User: The target is RNA 2',3'-cyclic phosphodiesterase from Aquifex aeolicus.

Target sequence: MKVVRAFVGFFTSKSINEVAERIKKEVDLKIMGKWVEPQNVHMTLQFLGDITEAQAIEVIKNLQEISKKNIPFRIKYKGLGVFPDVKRPRVLWIGVSEGANKLTNLAKEVARLNAKKGIIPKNSKNFVPHVTICRIKSYDRKTLNELLRKYRTVEFGEDEVNKIALISSTLTSVGPIYTVVEEFYLGG

Starting nanobody, numbered sequentially: QVQLVESGGGMVQPGGSLRLSCAASGFRFSYYDMSWVRRAPGKGPEWVSTISGSGDYTSYADSVKGRFTISRDNAKNTLYLQMNSLKPEDTALYYCARDLGEYGWGTEFDHWGQGTQVTVSS

Predicted structure:
Amino acid sequence: MKVVRAFVGFFTSKSINEVAERIKKEVDLKIMGKWVEPQNVHMTLQFLGDITEAQAIEVIKNLQEISKKNIPFRIKYKGLGVFPDVKRPRVLWIGVSEGANKLTNLAKEVARLNAKKGIIPKNSKNFVPHVTICRIKSYDRKTLNELLRKYRTVEFGEDEVNKIALISSTLTSVGPIYTVVEEFYLGG
Amino acid sequence: QVQLVESGGGMVQPGGSLRLSCAASGFRFSYYDMSWVRRAPGKGPEWVSTISGSGDYTSYADSVKGRFTISRDNAKNTLYLQMNSLKPEDTALYYCARDLGEYGWGTEFDHWGQGTQVTVSS
Repeated sequence: MKVVRAFVGFFTSKSINEVAERIKKEVDLKIMGKWVEPQNVHMTLQFLGDITEAQAIEVIKNLQEISKKNIPFRIKYKGLGVFPDVKRPRVLWIGVSEGANKLTNLAKEVARLNAKKGIIPKNSKNFVPHVTICRIKSYDRKTLNELLRKYRTVEFGEDEVNKIALISSTLTSVGPIYTVVEEFYLGG
Repeated sequence: QVQLVESGGGMVQPGGSLRLSCAASGFRFSYYDMSWVRRAPGKGPEWVSTISGSGDYTSYADSVKGRFTISRDNAKNTLYLQMNSLKPEDTALYYCARDLGEYGWGTEFDHWGQGTQVTVSS
């Protein structure tokens, strides 16, 4: 049976796509890991895990419905954070200030409609709008703490959220390859 | 269907060793970080250890560092926990969990096994 690893989301604009490379250079190997390439920088609204072609078709139908009911909105990218916390940092990410509530509501709607079709949301309980820039393997604690403090209030840019997509990923030896399966423009 | 089946638990005296295994099926094992979580009697779940999908990064709770080793064999779809220098406070039901990583905000799991009991007592 064919399955794809997929998520619902969108790729970010050029305004923040290169932040990962910039931060990587700034920390100069004192934070090491899998830094996200510009073309892979994205916002995830719902991670689906492995889904079948039949499930993908249902997700696509739901995204089309959602896109008709939502209008574009602005988001502002602000600050750096880590998951789960500074004592065990696994993921370095860019946060959202303006528009965070709208992203959260959109993510909840995506999860709700997919759940009605038996496409189980992996977790949307404590959705935190974020853009991953590094999956951390090792780090210097002082460097990480200083980085988080330095960037806590820095605005990296903004986007207009004007589309949502089903995106598949394939893991290769050099990293993930993301493919847009289907996308829909918001427009009410 | 995702299945996680733990084994290797048992009774052991303090200072002893056990090796837990978790057989995984129904998903592409190497695509997922995996974790061990334990639940002691009368307590909530306690994270023990995590290993990345490729196996190139591991992390441990302070209470087990230096005594426990997490590993995986992606060819056999199996997760392992080698537990050495066991103490009575390690007594717990040990679960294998599929870790959502970045998609679970670093703390969430979407599938659990039934658990295997480890009892450390004289």

All structures and binding effects here are computed predictions, not measurements.

The first round changes the binder's R to T at position 28 and S to D at 59. R28 forms a salt bridge with target D50, and S59 grazes target R88. Gain or loss for binding?

Expert: Neither, as predicted. T28 loses the bridge, while D59 pairs with target R88 and binder R98 picks up target D50, perhaps compensating. The start remains the working design.

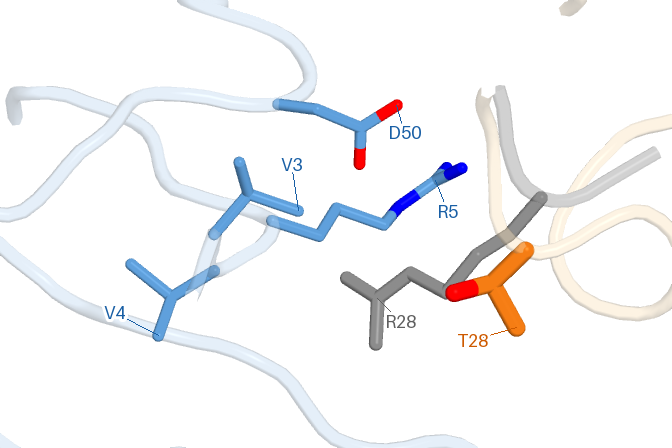
R to T at position 28 near target R5 and D50, with the old side chain gray, the new orange and the target blue. Only one of the repeated predictions is pictured each time, with dashes for its possible hydrogen bonds; a bond that most other predictions lack is treated as absent in the text.

User: Next come R to T at position 28, S to D at 52 and G to S at 53. Only R28 has a steady partner, target D50. How does predicted affinity change?

Expert: Predicted affinity holds steady, so nothing carries forward. In a shifted pose, T28 hydrogen-bonds to target D50, possibly substituting for the bridge. D52 and S53 make little contact.

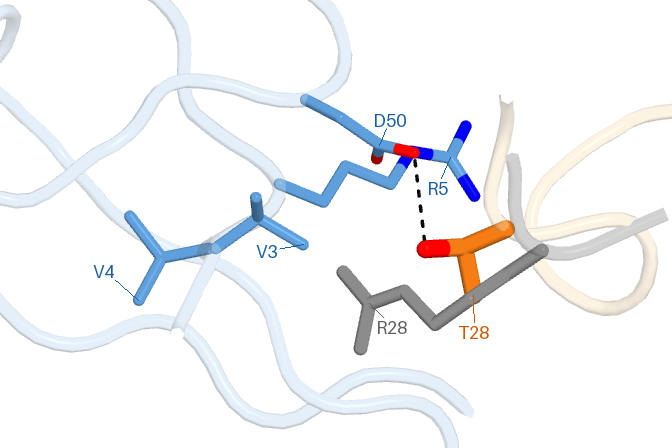
R to T at position 28, beside target V4 and D50.

User: Take D to E at position 56, which bridges to target K137, and S to Y at 59, which grazes target R88. Is binding strengthened, weakened or preserved?

Expert: Preserved, by this estimate, and neither mutation is kept. E56 retains the bridge, and Y59 lies against target R90 and hydrogen-bonds to the backbone of target I136. Binder E102 loses its bridge to target R135, which may offset that.

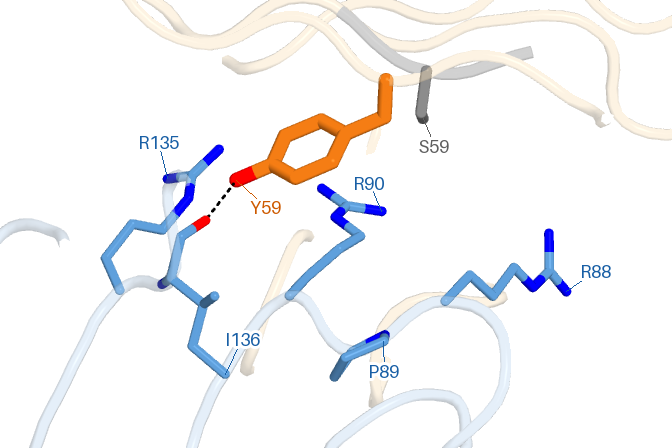
S to Y at position 59, with target R90 and I136.

User: Does pairing R to T at position 28 with S to Y at 59 enhance binding? The old residues meet target D50 and, faintly, R88.

Expert: Yes, predicted binding improves, making this the working design. T28 hydrogen-bonds to target D50, Y59 again meets target R90 and I136, and binder Y32, Y57 and W105 gain hydrogen bonds to the target backbone. Neither mutation helped with earlier partners, so the combination may matter.

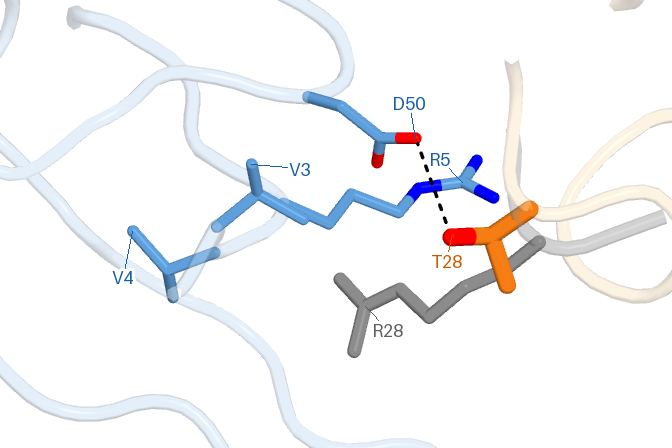
R to T at position 28, facing target R5 and D50.

User: Would you keep or drop Y to R at position 32, Y to N at 57, E to Y at 102 and G to I at 106? On the target, Y32 touches F47 and D50, Y57 touches K34 and R135 through K137, E102 meets V91 and T132, and G106 bonds to R90.

Expert: Drop them; predicted binding suffers greatly. No reliable pose emerges, so contacts cannot assign blame, though removing two well-packed tyrosines is plausibly costly.

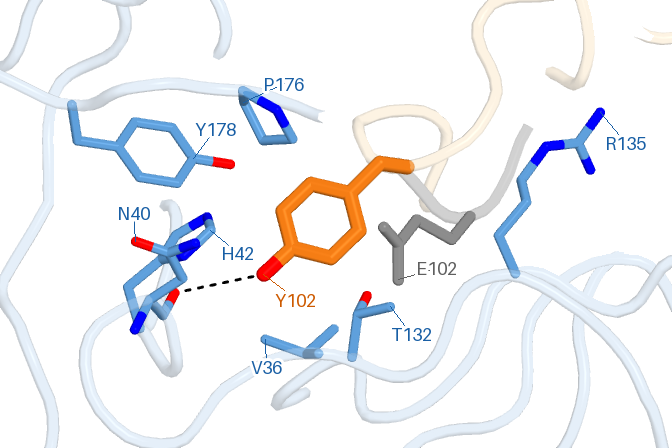
E to Y at position 102 near target T132 and R135, with the old binder overlaid on the new pose.

User: Consider Y to E at position 31, S to W at 52, D to Q at 56 and W to L at 105. Y31 holds target R5, S52 is free, D56 brushes target K137, and W105 nestles among target residues including F83, F127 and H130. Gain or loss?

Expert: A predicted loss, so they are discarded. W52 and Q56 reach target K34, but E31 sits near the like-charged target D50, and L105 loses target F127 and H130. Repulsion and reduced packing could both contribute.

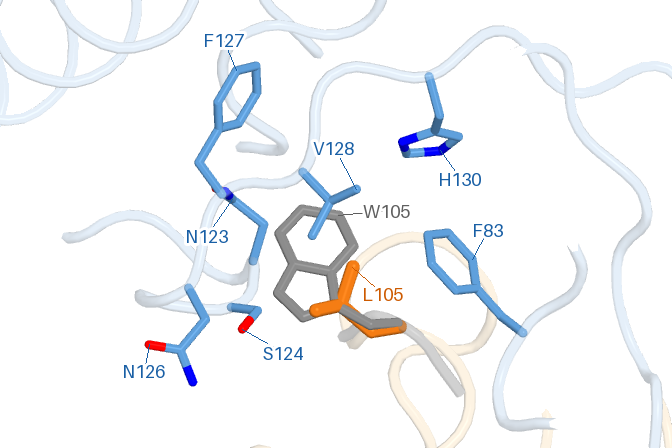
W to L at position 105, among target F83, F127 and H130.

User: What happens to affinity with Y to S at position 59, T to D at 107 and H to S at 111? Y59 contacts target R90 and I136, T107 rests on target P84, and H111 skims target K122.

Expert: Predicted affinity is about level, and the working design stays. The pose shifts and both serines lack partners, but D107 bridges to target K125, perhaps balancing the losses.

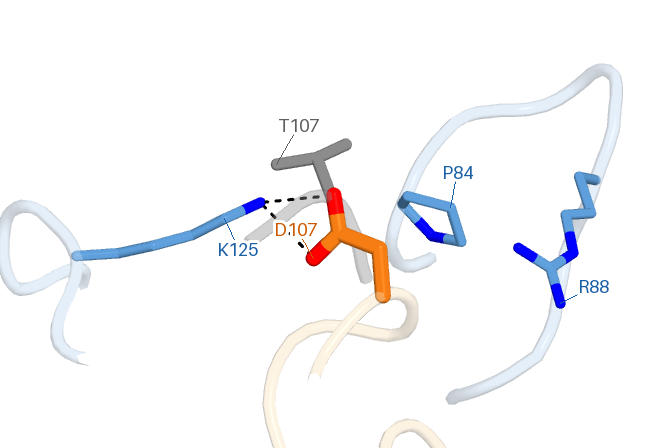
T to D at position 107, with target P84 and K125.

User: What is your estimate for S to D at position 52, G to S at 53 and G to D at 101? Only G101 touches the target, lightly, at R90.

Expert: Binding weakens sharply, by this estimate, so the set is dropped. D101 bridges to target K137, but the pose moves and binder Y31 loses target R5. The other two mutations were tolerated earlier, making D101 the likeliest cause.

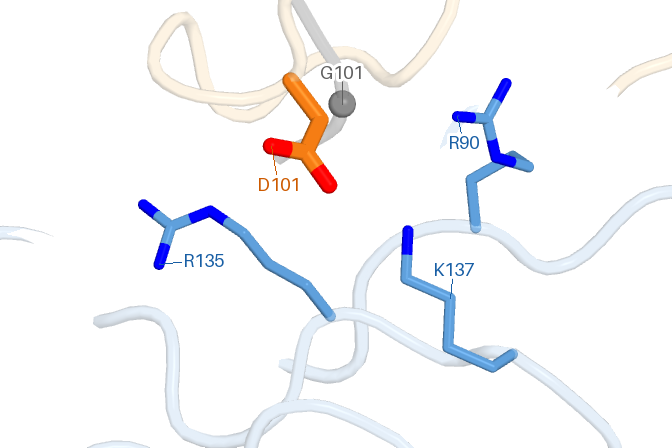
G to D at position 101 near target R135 and K137, with the old binder overlaid on the new pose.

User: Does binding improve with S to D at position 52, G to S at 53, L to I at 100, G to A at 101 and E to D at 108? The first two are unengaged, L100 lies against target K122 and N123, G101 grazes target R90, and E108 touches target S124.

Expert: Yes, in the prediction, and all five enter the working design. The pose shifts, with A101 against target P84 and D108 bridging to target R88. D52 and S53 make only glancing contact, and I100 has no steady partner. Added packing by binder T28, Y31 and Y32 around target G49 and D50 may help, but no single mutation can be credited.

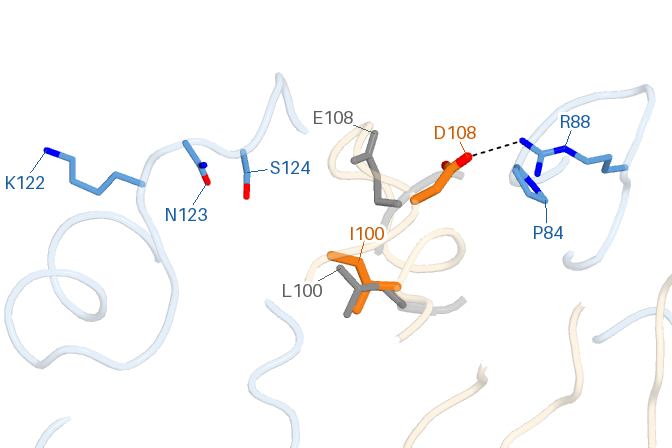
E to D at position 108 and L to I at 100, with target R88, K122 and S124.

User: Binder Y103 hydrogen-bonds to target R5 and leans on target F47. Keep or drop Y to K at position 103?

Expert: Drop it; modelled binding suffers. Lysine still reaches target F47, but it replaces the hydrogen bond with a positive charge beside target R5, which probably repels it.

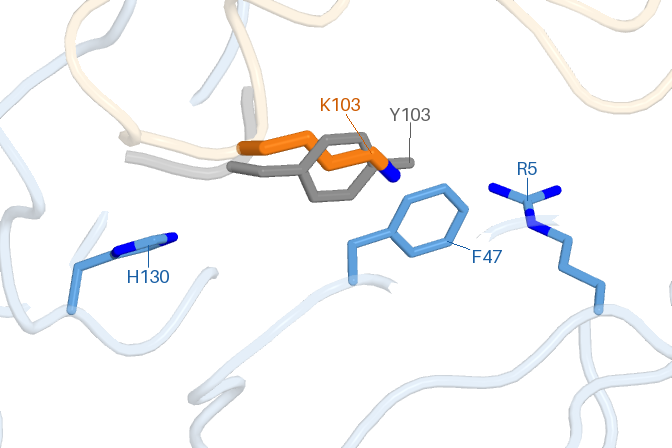
Y to K at position 103, beside target R5 and F47.

User: Are F to R at position 27, I to M at 100 and T to V at 107 a gain or a loss? F27 and T107 just brush target D50 and S124, respectively, and I100 is free.

Expert: Neither, by prediction, so none is kept. R27 finds no partner, M100 meets target F47 and V107 meets target N123. Binder T28 loses a backbone hydrogen bond to target D50, possibly cancelling the added packing.

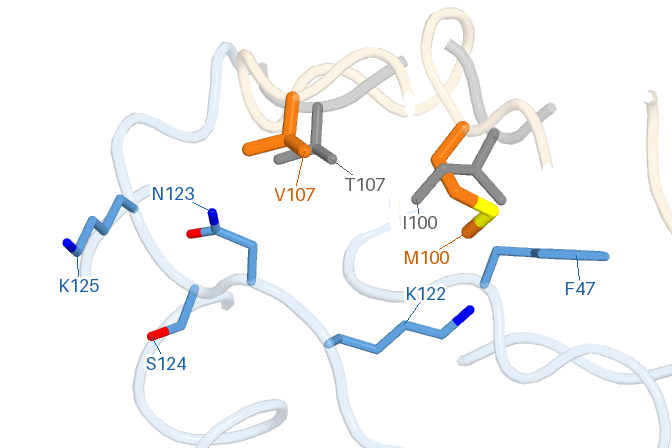
T to V at position 107 and I to M at 100, with target F47 and N123.

User: How does affinity respond to Y to W at position 59 and I to M at 100? Y59 touches target R90 and bonds to the backbone of target I136, while I100 has no partner.

Expert: Predicted affinity falls steeply, and the pair is rejected. M100 reaches target F47 and W59 still touches target R90, but the backbone bond disappears and the pose shifts. Serine also lacked that bond and was tolerated alongside other mutations, so tryptophan's bulk is the likelier problem.

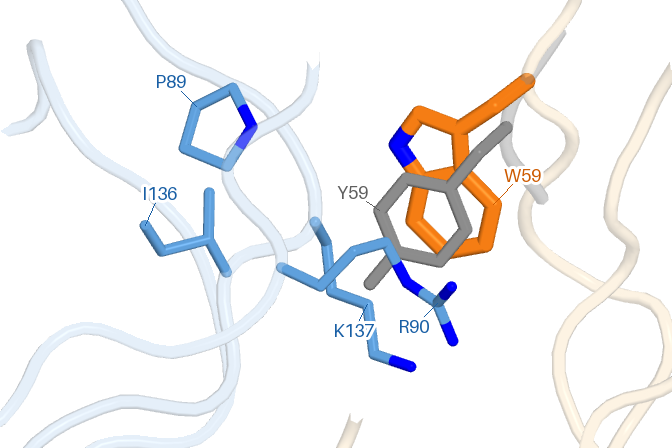
Y to W at position 59, near target R90 and I136.

User: Would D to E at position 108 and F to Y at 109 strengthen, weaken or preserve binding? D108 pairs with target R88, and F109 has no lasting contact.

Expert: Strengthen it, by this estimate, and both join the working design. E108 keeps the bridge, though near the like-charged target D85, and Y109 grazes target R88. These contacts do not readily explain the gain.

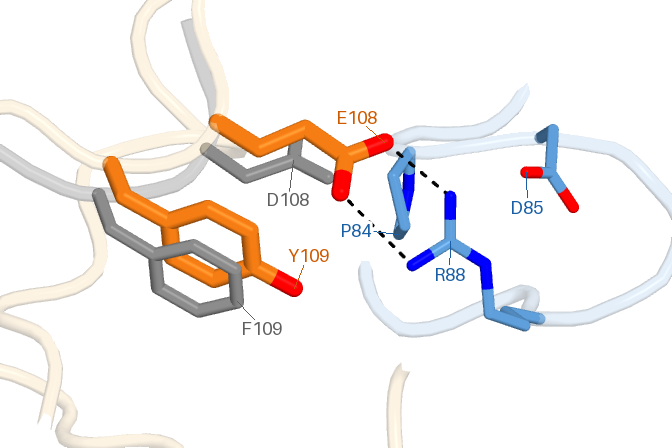
D to E at position 108 and F to Y at 109, with target D85 and R88.

User: Do S to P at position 53 and S to E at 54 enhance binding? Neither serine steadily contacts the target.

Expert: No, they probably reduce predicted binding and are left out. P53 skims target R135, and E54 skims target K34 and L171. Such light contacts offer no clear cause.

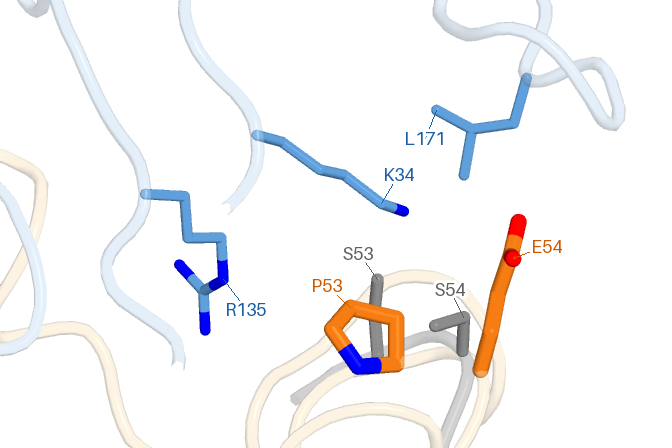
S to E at position 54 and S to P at 53, near target K34, R135 and L171.

User: Would you keep Y to F at position 109 with H to Y at 111? Y109 brushes target R88, and H111 is unengaged.

Expert: Either way; predicted binding hardly shifts, so the working design stands. F109 has no partner and Y111 rests on target P121, while gains and losses elsewhere seem to balance.

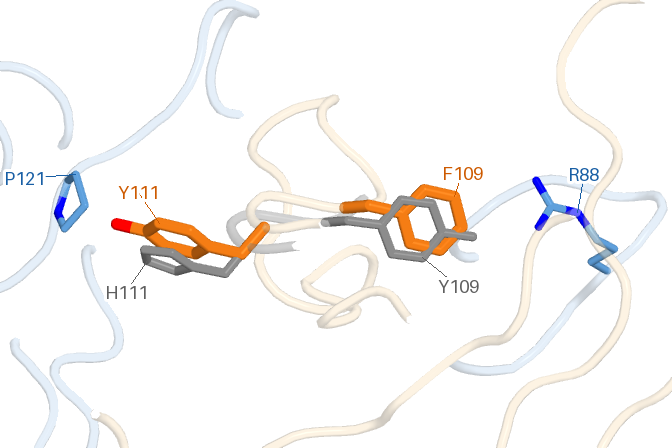
H to Y at position 111 and Y to F at 109, with target R88 and P121.

User: Now D to E at position 33, I to M at 100 and Y to F at 109. D33 bridges to target R90, I100 is free, and Y109 grazes target R88. Gain or loss?

Expert: A predicted gain, and this becomes the working design. E33 keeps the bridge, M100 lies against target F47, and F109 is unengaged. Binder Y31 regains its backbone bond to target R5, and binder E108 no longer sits close to target D85. These adjustments may help jointly; no mutation is isolated.

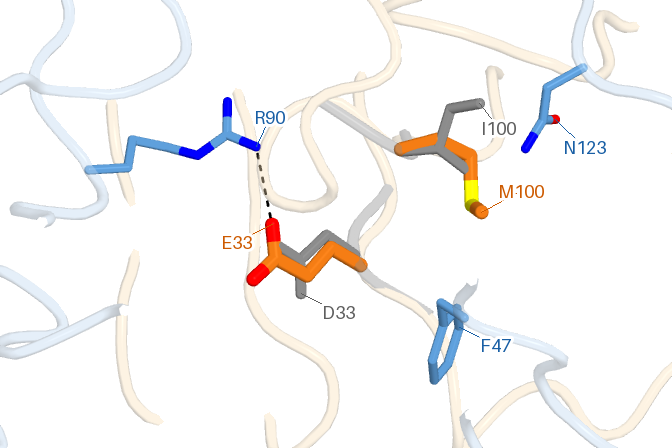
D to E at position 33 and I to M at 100, with target R90 and F47.

User: What does W to V at position 105 do to affinity? W105 bonds to the backbone of target L45 and sits among target A107, K108, A111, N123 and F127.

Expert: Predicted affinity falls, so tryptophan stays. Valine only skims target N123 and S124. It is probably too small to fill the site, and its side chain cannot donate a hydrogen bond.

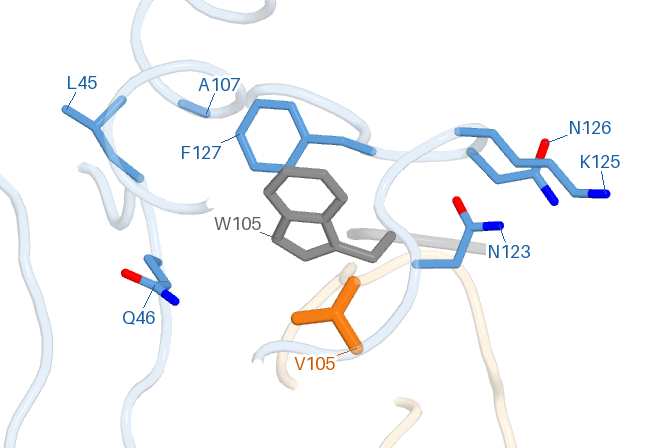
W to V at position 105, among target L45, N123 and F127.

User: Binder D99 forms a salt bridge with target R90. What is your estimate for D to Y at position 99?

Expert: It weakens binding, by this estimate, so aspartate stays. Y99 touches and hydrogen-bonds to target R90, but the pose shifts and binder T28 lets go of target D50. The charge pair likely helps position the binder.

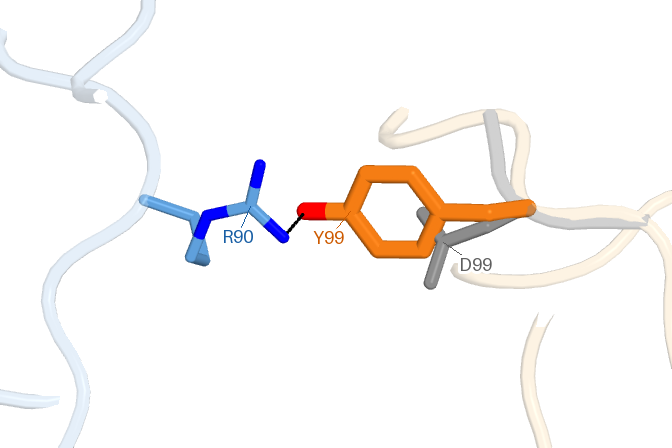
D to Y at position 99 beside target R90, with the old binder overlaid on the new pose.

User: Do E to D at position 33, S to P at 53 and D to E at 56 enhance binding? E33 pairs with target R90, S53 brushes target L171, and D56 grazes target K34 and K137.

Expert: No, predicted binding is essentially unaltered, and the working design remains. D33 bridges to target R90 and R135, P53 rests on target L171, and E56 bridges to target K137. The extra bridges may barely repay the cost of shedding water.

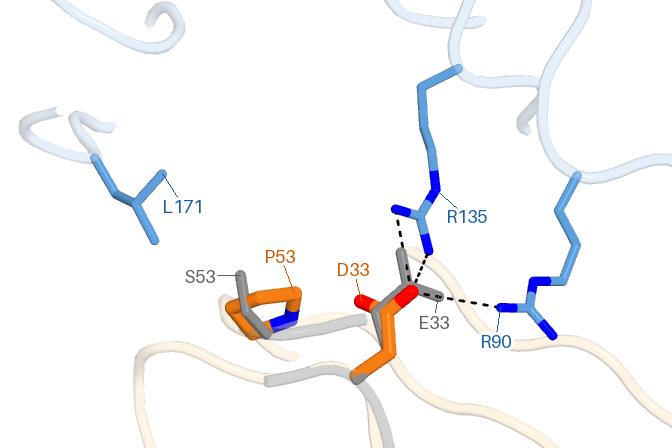
E to D at position 33 and S to P at 53, with target R90, R135 and L171.

User: Which design is best overall, and what does this target want?

Expert: The best is the working design from round 16: QVQLVESGGGMVQPGGSLRLSCAASGFTFSYYEMSWVRRAPGKGPEWVSTIDSSGDYTYYADSVKGRFTISRDNAKNTLYLQMNSLKPEDTALYYCARDMAEYGWGTEFDHWGQGTQVTVSS

Its predicted binding is far better than the start's, with a confidently modelled interface. It carries T28, E33, D52, S53, Y59, M100 and A101.

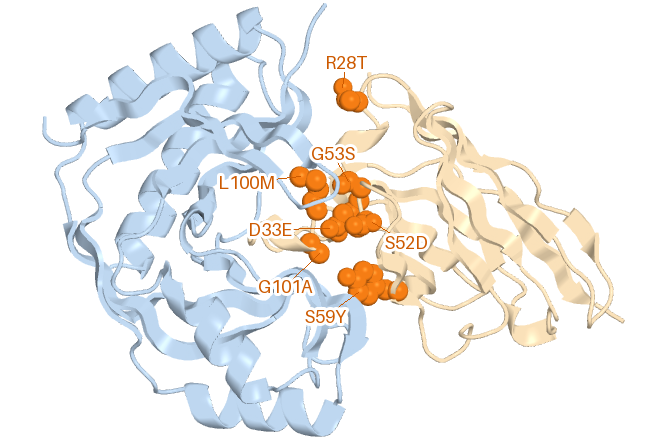
The final complex, with the target pale blue, the binder pale orange and the changed side chains as orange spheres.

The predictions favor acidic binder residues facing the target's arginines: D99 and either acid at 33 for R90, E102 for R135, and an acid at 108 for R88. They also favor aromatics that both pack and hydrogen-bond: Y31 and Y103 at target R5, Y32 at target D50, Y57 at target K34, Y59 at target R90 and I136, and W105 between target L45 and F127. Small, polar T28 at target D50 and hydrophobic M100 at target F47 support these. Single mutations give the clearest evidence for D99, Y103 and W105.

The predictions disfavor losing the acid at binder position 99, placing a positive charge at 103 or shrinking 105. Less certainly, because other mutations accompanied them, they also argue against tryptophan at 59 and acids at 31 or 101.